# Side-chain swaps in a minibinder against a mycobacterial DUF3558 protein

The target was a DUF3558 domain-containing protein from Mycobacteriaceae. Its binding site spanned several strands and neighbouring loops, where charged, polar and hydrophobic side chains lay close together.

Target sequence: MAVAGPPSWRPVAHTATQKNTTRTASSPATGISRYIRPTVAALKTALLASCSHTSIQPNAGTVAATTTTSAVANNAGGRPIIAYEPCREIPATAVAQQKLDRRRLEPDRRTDGKTENNTCGYLAQARYGVTVTASNYTLDMDKTDSTHWDFKNLEINGRKALSYYLFQRDTSTCAIDLQATTGVYGVMVDSATGKFGEFPDCLTAARAHLDAFLPYFPA

Starting binder, 64 residues: MTYKEIRKILFKKGRELKKETGYKPDSPKFQKEFFPIVKELFGKEYPDNAIKVMVKMVSILLTD

Backbone model:
């Protein structure tokens, strides 16, 4: 797998990272400019053609929510820092409602070079595994892993997503990754027996869990 | 070798590691120690990303 980008999944288990999480950025906004508020045309024509009308621009506080957006901060390698922690951000009640509460792994944060992956692993009551991931990979990076197969582009609630199986000729380990501003949020399902409780197959289980967790995945 | 056969080997090795170390399979210490074991077994055929998935699978699915 000679991929130029980061691996499609998670880096090595080493978590030896520097604490680079520093500042919190507020939501994005794009310069006062010119963006949105078409406002009432903020032109300062006043001095111009014929001074007859001085257009007074009400500048008070027309803050361009459009400009001042804070972007997600980047790590030293230039990719978004991932502050989202799936074990914390997905409520235990949502997990239990999905019947994924037989066992939970400890939260896991991995940084490898510039890529970051935060995961939470769950054992379903029906004894298959689900891993939720927040990462700064992209969907294109997922496609570069030659062990994955049967890629399908999806749109889920208006957002781009990608489904695939992780091991050639195996349909018992699968994932759906959902595009986000910081990279992707992913749901991976794995079954040692090929059974997925009441779901008929791996991707159907993965989609059901992703749909249930979608309210907790930022855009 | 099929991935189903690989899973059987992974579970056997995971149980051995749990017994030898006393680490719970769902702990980071278990995953850190299990990765090189799995890489030695399957690293010639599978990239590190796949090895990490194998380790995570055992961590979630292995019961006491």
């Amino acid at each position: 797998m000679a991929v130029a980008g980061p691996p499609s999944w998670r880096p090595v288990a080493h978590t030896a990272t520097q604490k680079n999480t520093t500042r919190t950025a507020s939501s994005p906004a794009t310069g006062i400019s010119r963006y949105i508020r078409p406002t009432v045309a903020a032109l300062k024509t006043a001095l111009l053609a014929s001074c007859s009308h001085t257009s007074i621009q009400p500048n008070a506080g027309t803050v361009a929510a459009t400009t001042t957006t804070s972007a997600v901060a980047n790590n030293a390698g230039g990719r978004p820092i991932i502050a989202y922690e799936p074990c914390r951000e997905i409520p235990a009640t949502a997990v239990a409602q999905q019947k994924l509460d037989r066992r939970r792994l400890e939260p896991d944060r991995r940084t490898d070079g510039k890529t970051e992956n935060n995961t939470c692993g769950y054992l379903a009551q029906a004894r298959y595994g689900v891993t939720v991931t927040a990462s700064n990979y992209t969907l294109d990076m997922d496609k570069t892993d030659s062990t994955h197969w049967d890629f399908k582009n999806l749109e889920i609630n208006g957002r781009k997503a990608l489904s695939y199986y992780l091991f050639q000729r195996d349909t018992s380990t699968c994932a759906i990754d959902l595009q986000a501003t910081t990279g992707v949020y992913g749901v991976m399902v794995d079954s040692a027996t090929g059974k997925f409780g009441e779901f008929p197959d791996c991707l159907t289980a993965a989609r059901a869990h992703l749909d249930a967790f979608l309210p907790y995945f930022p855009a | 070798m099929t991935y189903k056969e690989i899973r059987k080997i992974l579970f056997k090795k995971g149980r051995e590691l749990k017994k030898e170390t006393g680490y719970k399979p769902d702990s980071p210490k278990f995953q850190k120690e299990f990765f090189p074991i799995v890489k030695e077994l399957f690293g010639k055929e599978y990239p590190d990303n796949a090895i990490k998935v194998m380790v995570k699978m055992v961590s979630i699915l292995l019961t006491d």

All structures and outcomes described here were predicted by a model, and none came from an experiment.

The starting binder laid its third helix across the site, with further contacts from the first two helices and the loops. Each variant was built on the current lead, the best design up to that point, and compared with it.

## P47D

Binder Pro47, in the loop just before helix 3, had no lasting contact with the target. With aspartate there, computed binding went down sharply. Asp47 only grazed target Gly5 and Pro7, and the binder shifted, losing the salt bridge from its Arg7 to target Asp190 and the contact from its Val53 to target Trp9. Proline's rigid ring may have helped position helix 3.

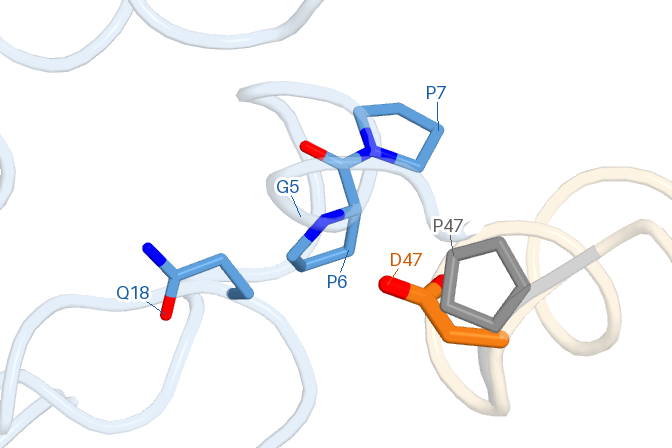
P47D near target Gly5 and Pro7, with the old side chain in gray, the new one in orange and target residues in blue. Here and below, any dashes link polar atoms that lie close in one sampled model; a bond that most other predictions lack is treated as absent in the text.

## L61F

Phenylalanine replaced binder Leu61, which rested against target Tyr128 from helix 3. The variant came out far behind in the prediction. Phe61 reached target Leu123, Tyr128 and Ala192, but the binder moved and its Leu62 lost a backbone hydrogen bond to target Arg103. The bulky ring probably gained its contacts at its neighbours' expense.

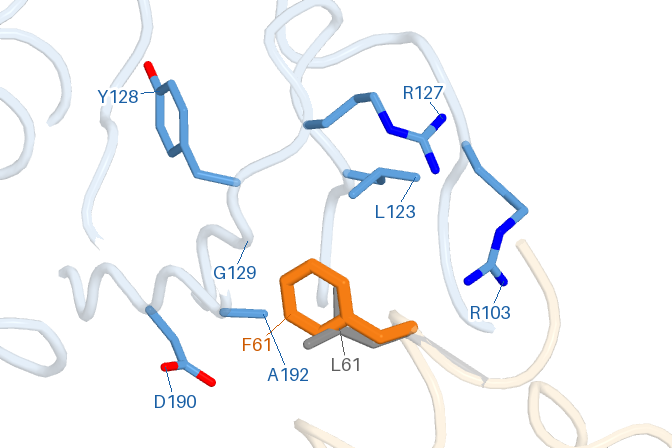
L61F among target Leu123, Tyr128 and Ala192.

## P47I

The binder's loop proline, which lacked a steady target partner, became isoleucine. The predicted effect was strongly negative, and the binder could not be placed reliably. Since a charged and a hydrophobic replacement both fared badly, proline's influence on backbone shape was the likelier explanation.

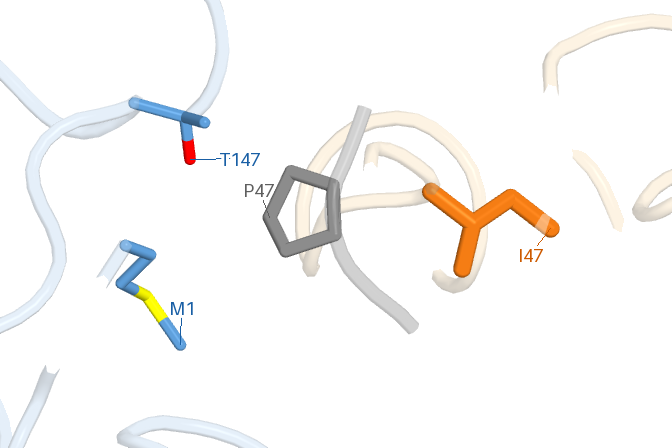
P47I overlaid on the earlier pose, near target Met1 and Thr147.

## N49L and S59V

In helix 3, binder Asn49 touched target Trp9, while binder Ser59 touched target Leu105 and made a backbone hydrogen bond to Arg103. Swapping both left the variant far behind in the prediction. Leu49 merely brushed target Asn117, and Val59 kept the Leu105 contact without the hydrogen bond. The shifted binder also lost the salt bridge from its Lys56 to target Asp108. These polar losses may have mattered, though neither swap was tested alone.

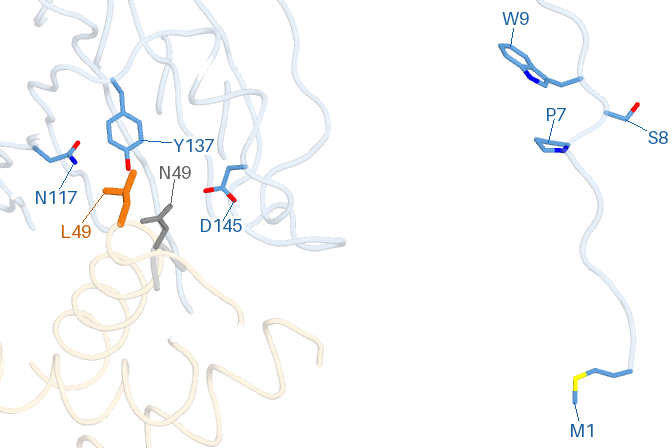
N49L beside target Trp9 and Asn117.

## F35Q and V53L

Binder Phe35 in helix 2 had no regular target contact, whereas Val53 in helix 3 nestled among target Trp9, Leu166, Phe167 and Met188. Computed binding fell steeply when both were swapped, and no dependable pose emerged. Leucine may have crowded that hydrophobic patch, or losing Phe35 may have loosened the binder's fold.

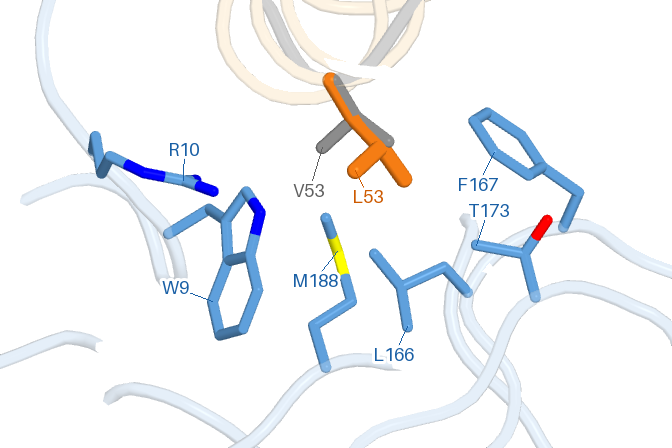
V53L overlaid on the earlier pose, with target Trp9, Leu166, Phe167 and Met188.

## L61R

Binder Leu61, the helix 3 partner of target Tyr128, became arginine. This variant came out ahead in the prediction and became the current lead, so L61R was carried forward.

Arg61 formed a salt bridge with target Asp190 and a hydrogen bond to its backbone. As the pose adjusted, binder Arg7 gave up its own bridge to Asp190 and gained a hydrogen bond to target Ser172, while binder Ile60 traded target Gly121 for Arg103 and Tyr122. A long, flexible, positive side chain apparently suited this spot because it could pair with the acid, which neither leucine nor phenylalanine could do.

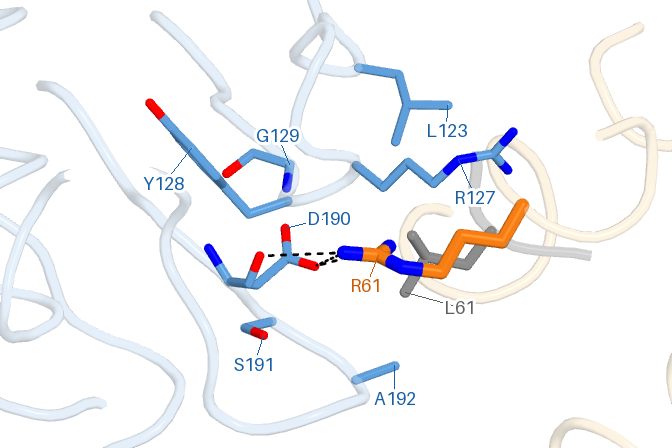
L61R with target Leu123, Tyr128 and Asp190.

## M1F and R7L

The binder's terminal Met1 had no steady partner. Its Arg7, in helix 1, formed a salt bridge with target Asp170, hydrogen-bonded to Ser172 and touched Ala192. Together, the swaps had a large negative predicted effect and left the pose uncertain. Leucine could make neither polar interaction, a plausible cause, although M1F may have contributed.

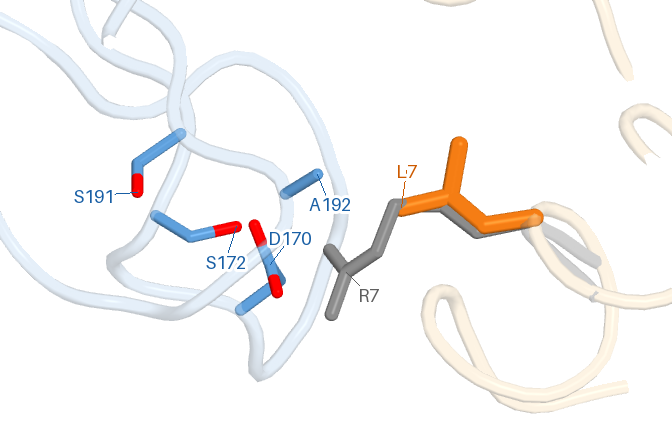
R7L overlaid on the earlier pose, near target Asp170, Ser172 and Ala192.

## D26E

Glutamate replaced binder Asp26, a loop residue that lay against target Arg103 in a salt bridge. Computed binding dropped a long way. Glu26 kept the bridge and added contact with target Leu105 as the binder shifted, so the contacts did not explain the loss.

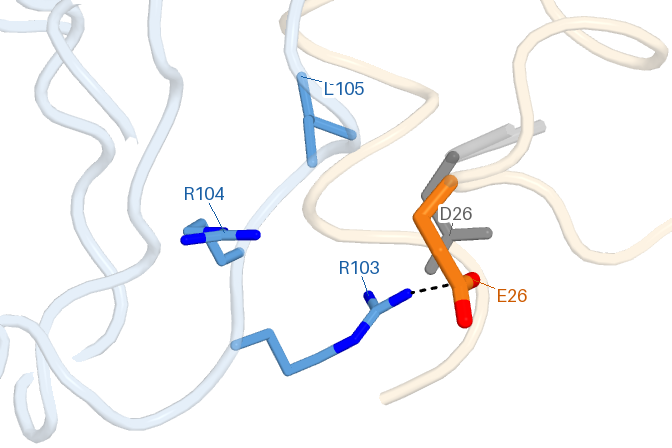
D26E beside target Arg103 and Leu105.

## V53E and M57S

These helix 3 swaps removed binder Val53, which sat against target Phe167 and Met188, and binder Met57, which skimmed target Asp190. The prediction put the variant far behind, without a trustworthy pose. Burying glutamate's charge against hydrophobic side chains was probably costly, but its effect could not be separated from that of Ser57.

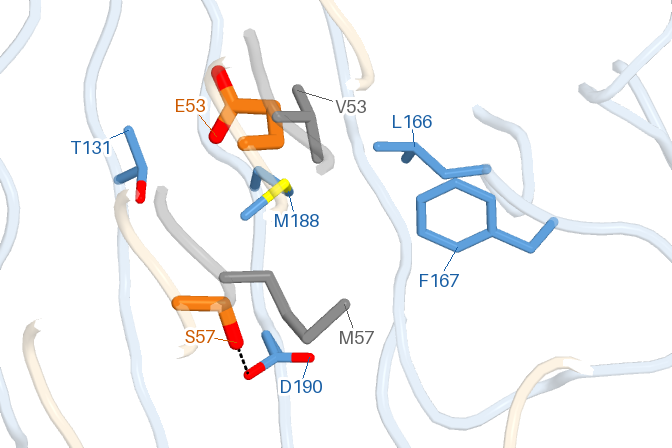
V53E and M57S near target Phe167, Met188 and Asp190.

## D48R and I60H

At one end of helix 3, binder Asp48 grazed target Arg110. Near the other, binder Ile60 fitted against target Arg103, Leu105, Tyr122 and Leu123. The predicted effect of swapping both was strongly negative, and the binder found no clear placement. Histidine's polar ring may have fitted poorly, and Arg48 may have repelled target Arg110.

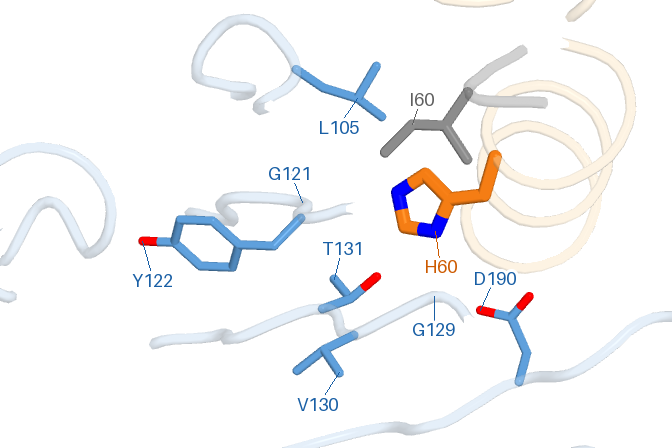
I60H near target Leu105, Gly121 and Tyr122.

## D48Q and T63Q

Glutamine replaced both binder Asp48, in faint contact with target Arg110, and binder Thr63, which leaned on target Arg103 from the tail. Computed binding went down substantially. Gln48 only brushed target Asp112, and Gln63 scarcely reached Arg103, although binder Arg61 gained contact with target Asp190 and Ser191 in the shifted pose. These changes offered no clear explanation.

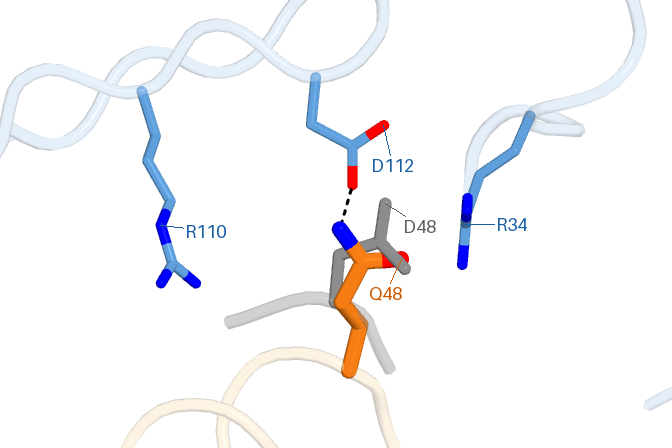
D48Q near target Arg110 and Asp112.

## D64V

The binder's C-terminal Asp64 formed salt bridges with target Arg102, Arg103 and Arg127. With valine in its place, the variant fell far behind in the prediction and had no reliable pose. The arginine cluster likely favored a negatively charged side chain here.

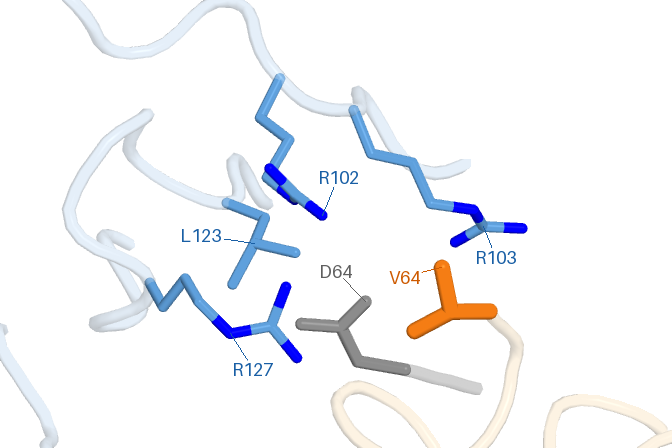
D64V with target Arg102, Arg103 and Arg127.

## Y46A

Binder Tyr46, a loop residue lying against target Phe167, was trimmed to alanine. A large negative predicted effect followed, and the binder's position became uncertain. A methyl group was probably too small to replace the contact between aromatic rings.

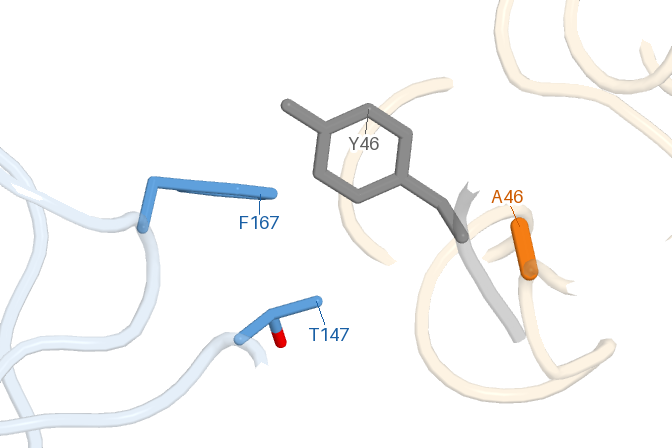
Y46A overlaid on the earlier pose, with target Thr147 and Phe167.

## Q31F and L41Y

Both swaps lay in binder helix 2, where Gln31 lightly touched target Leu105 and Leu41 had no consistent target contact. Computed binding declined sharply, with no convincing pose. Such sparse contacts explained little, though the larger rings might have disturbed the binder's own packing.

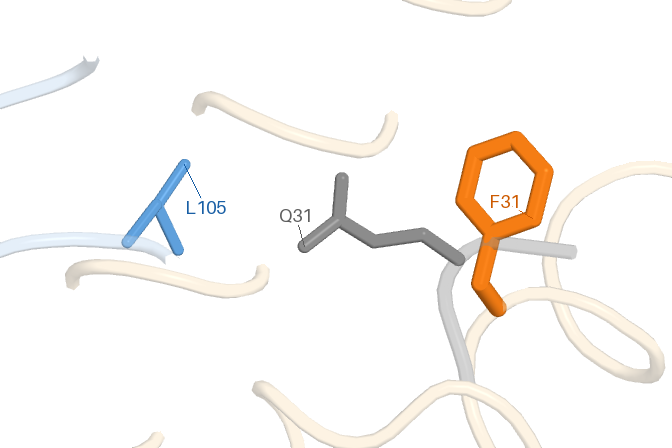
Q31F beside target Leu105.

## M57F and T63P

Binder Met57 in helix 3 only just reached target Asp190, and binder Thr63 in the tail rested on target Arg103. The predicted effect of swapping both was positive, and they joined L61R in the current lead.

Phe57 lay across target Asp190, Ser191 and Ala192, while Pro63 had no steady contact. In the shifted pose, binder Leu62 gained a backbone hydrogen bond to target Arg103. Binder Arg7 bonded to the backbone of target Ser191 but lost its bridge to Asp170, and binder Phe11 left target Ala192. The broad ring may have covered the surface better, or proline may have steadied the tail; the credit belonged to the pair.

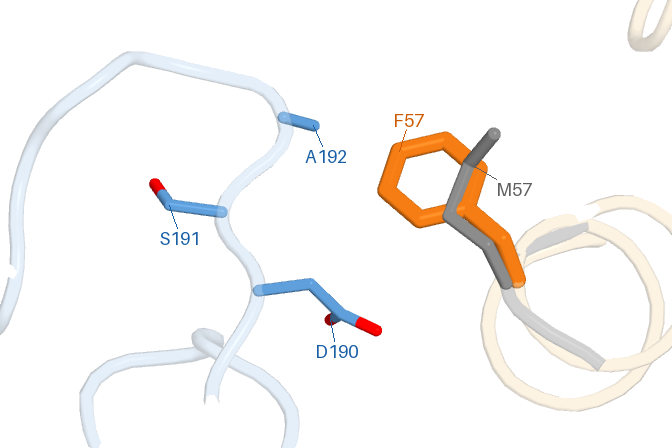
M57F with target Asp190, Ser191 and Ala192.

## D48N and L62M

Binder Asp48 still skimmed target Arg110, and the tail's Leu62 made its backbone hydrogen bond to target Arg103. Computed binding was essentially unchanged by the swaps, which were not kept. Asn48 grazed target Asp112, and Met62 preserved the hydrogen bond, presumably because a backbone interaction depended little on this side chain.

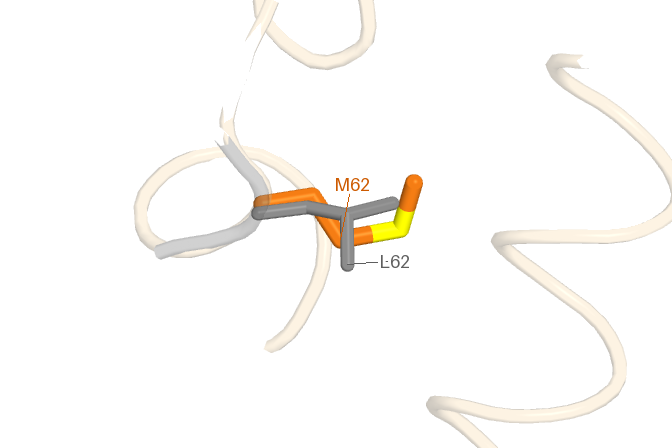
L62M, with no target residue near enough to be drawn.

## I60T

Threonine replaced binder Ile60, which touched target Arg103, Leu105, Tyr122 and Leu123 from helix 3 and made a backbone hydrogen bond to Arg103. The variant came out far behind in the prediction and could not be positioned with confidence. Threonine kept the branched shape but was smaller and polar, suggesting that this position needed hydrophobic bulk. The earlier variant containing I60H fitted that reading.

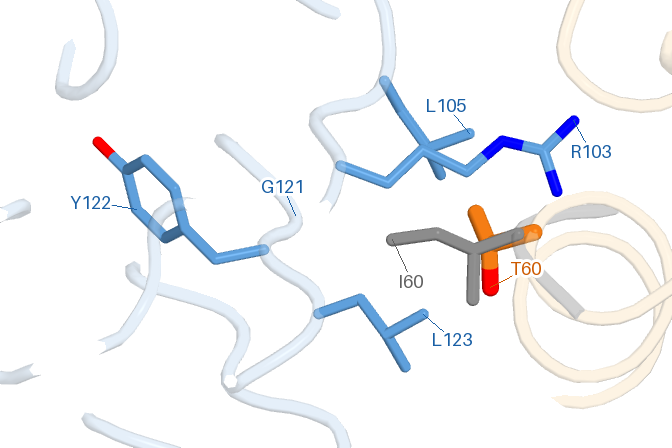
I60T overlaid on the earlier pose, with target Arg103, Leu105, Tyr122 and Leu123.

## The resulting design and what the target favored

The best design carried M57F, L61R and T63P, and it came out far ahead of the starting binder in the prediction.

Final sequence: MTYKEIRKILFKKGRELKKETGYKPDSPKFQKEFFPIVKELFGKEYPDNAIKVMVKFVSIRLPD

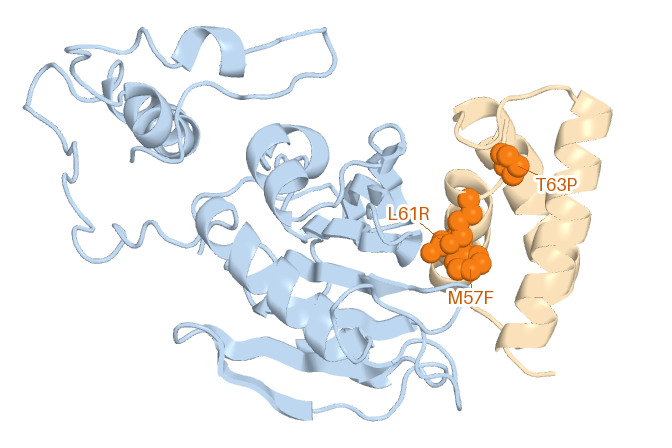
The final complex, with the target in pale blue, the binder in pale orange and side chains that differ from the start as orange spheres.

The predictions favored a hydrophobic centre. It comprised a compact Val53 against target Phe167 and Met188, an aromatic Tyr46 beside the same Phe167, and Ile60 against target Leu105, Tyr122 and Leu123. Phenylalanine at binder position 57 was also favored, at least alongside Pro63.

Around that centre, they favored complementary charges. The clearest case was binder Arg61 paired with target Asp190. Binder Lys52 and Lys56 met target Asp108, though neither was varied, while binder Asp26 and Asp64 met target Arg103. Binder Arg7 added hydrogen bonds to target Ser172, Thr173 and Ser191.

On the binder, the predictions argued against replacing Pro47, shrinking Tyr46, making Ile60 polar, putting phenylalanine at position 61 or removing the side-chain charge of Asp64. Even lengthening Asp26 to glutamate was disfavored, so neither a conservative swap nor an added contact guaranteed better computed binding.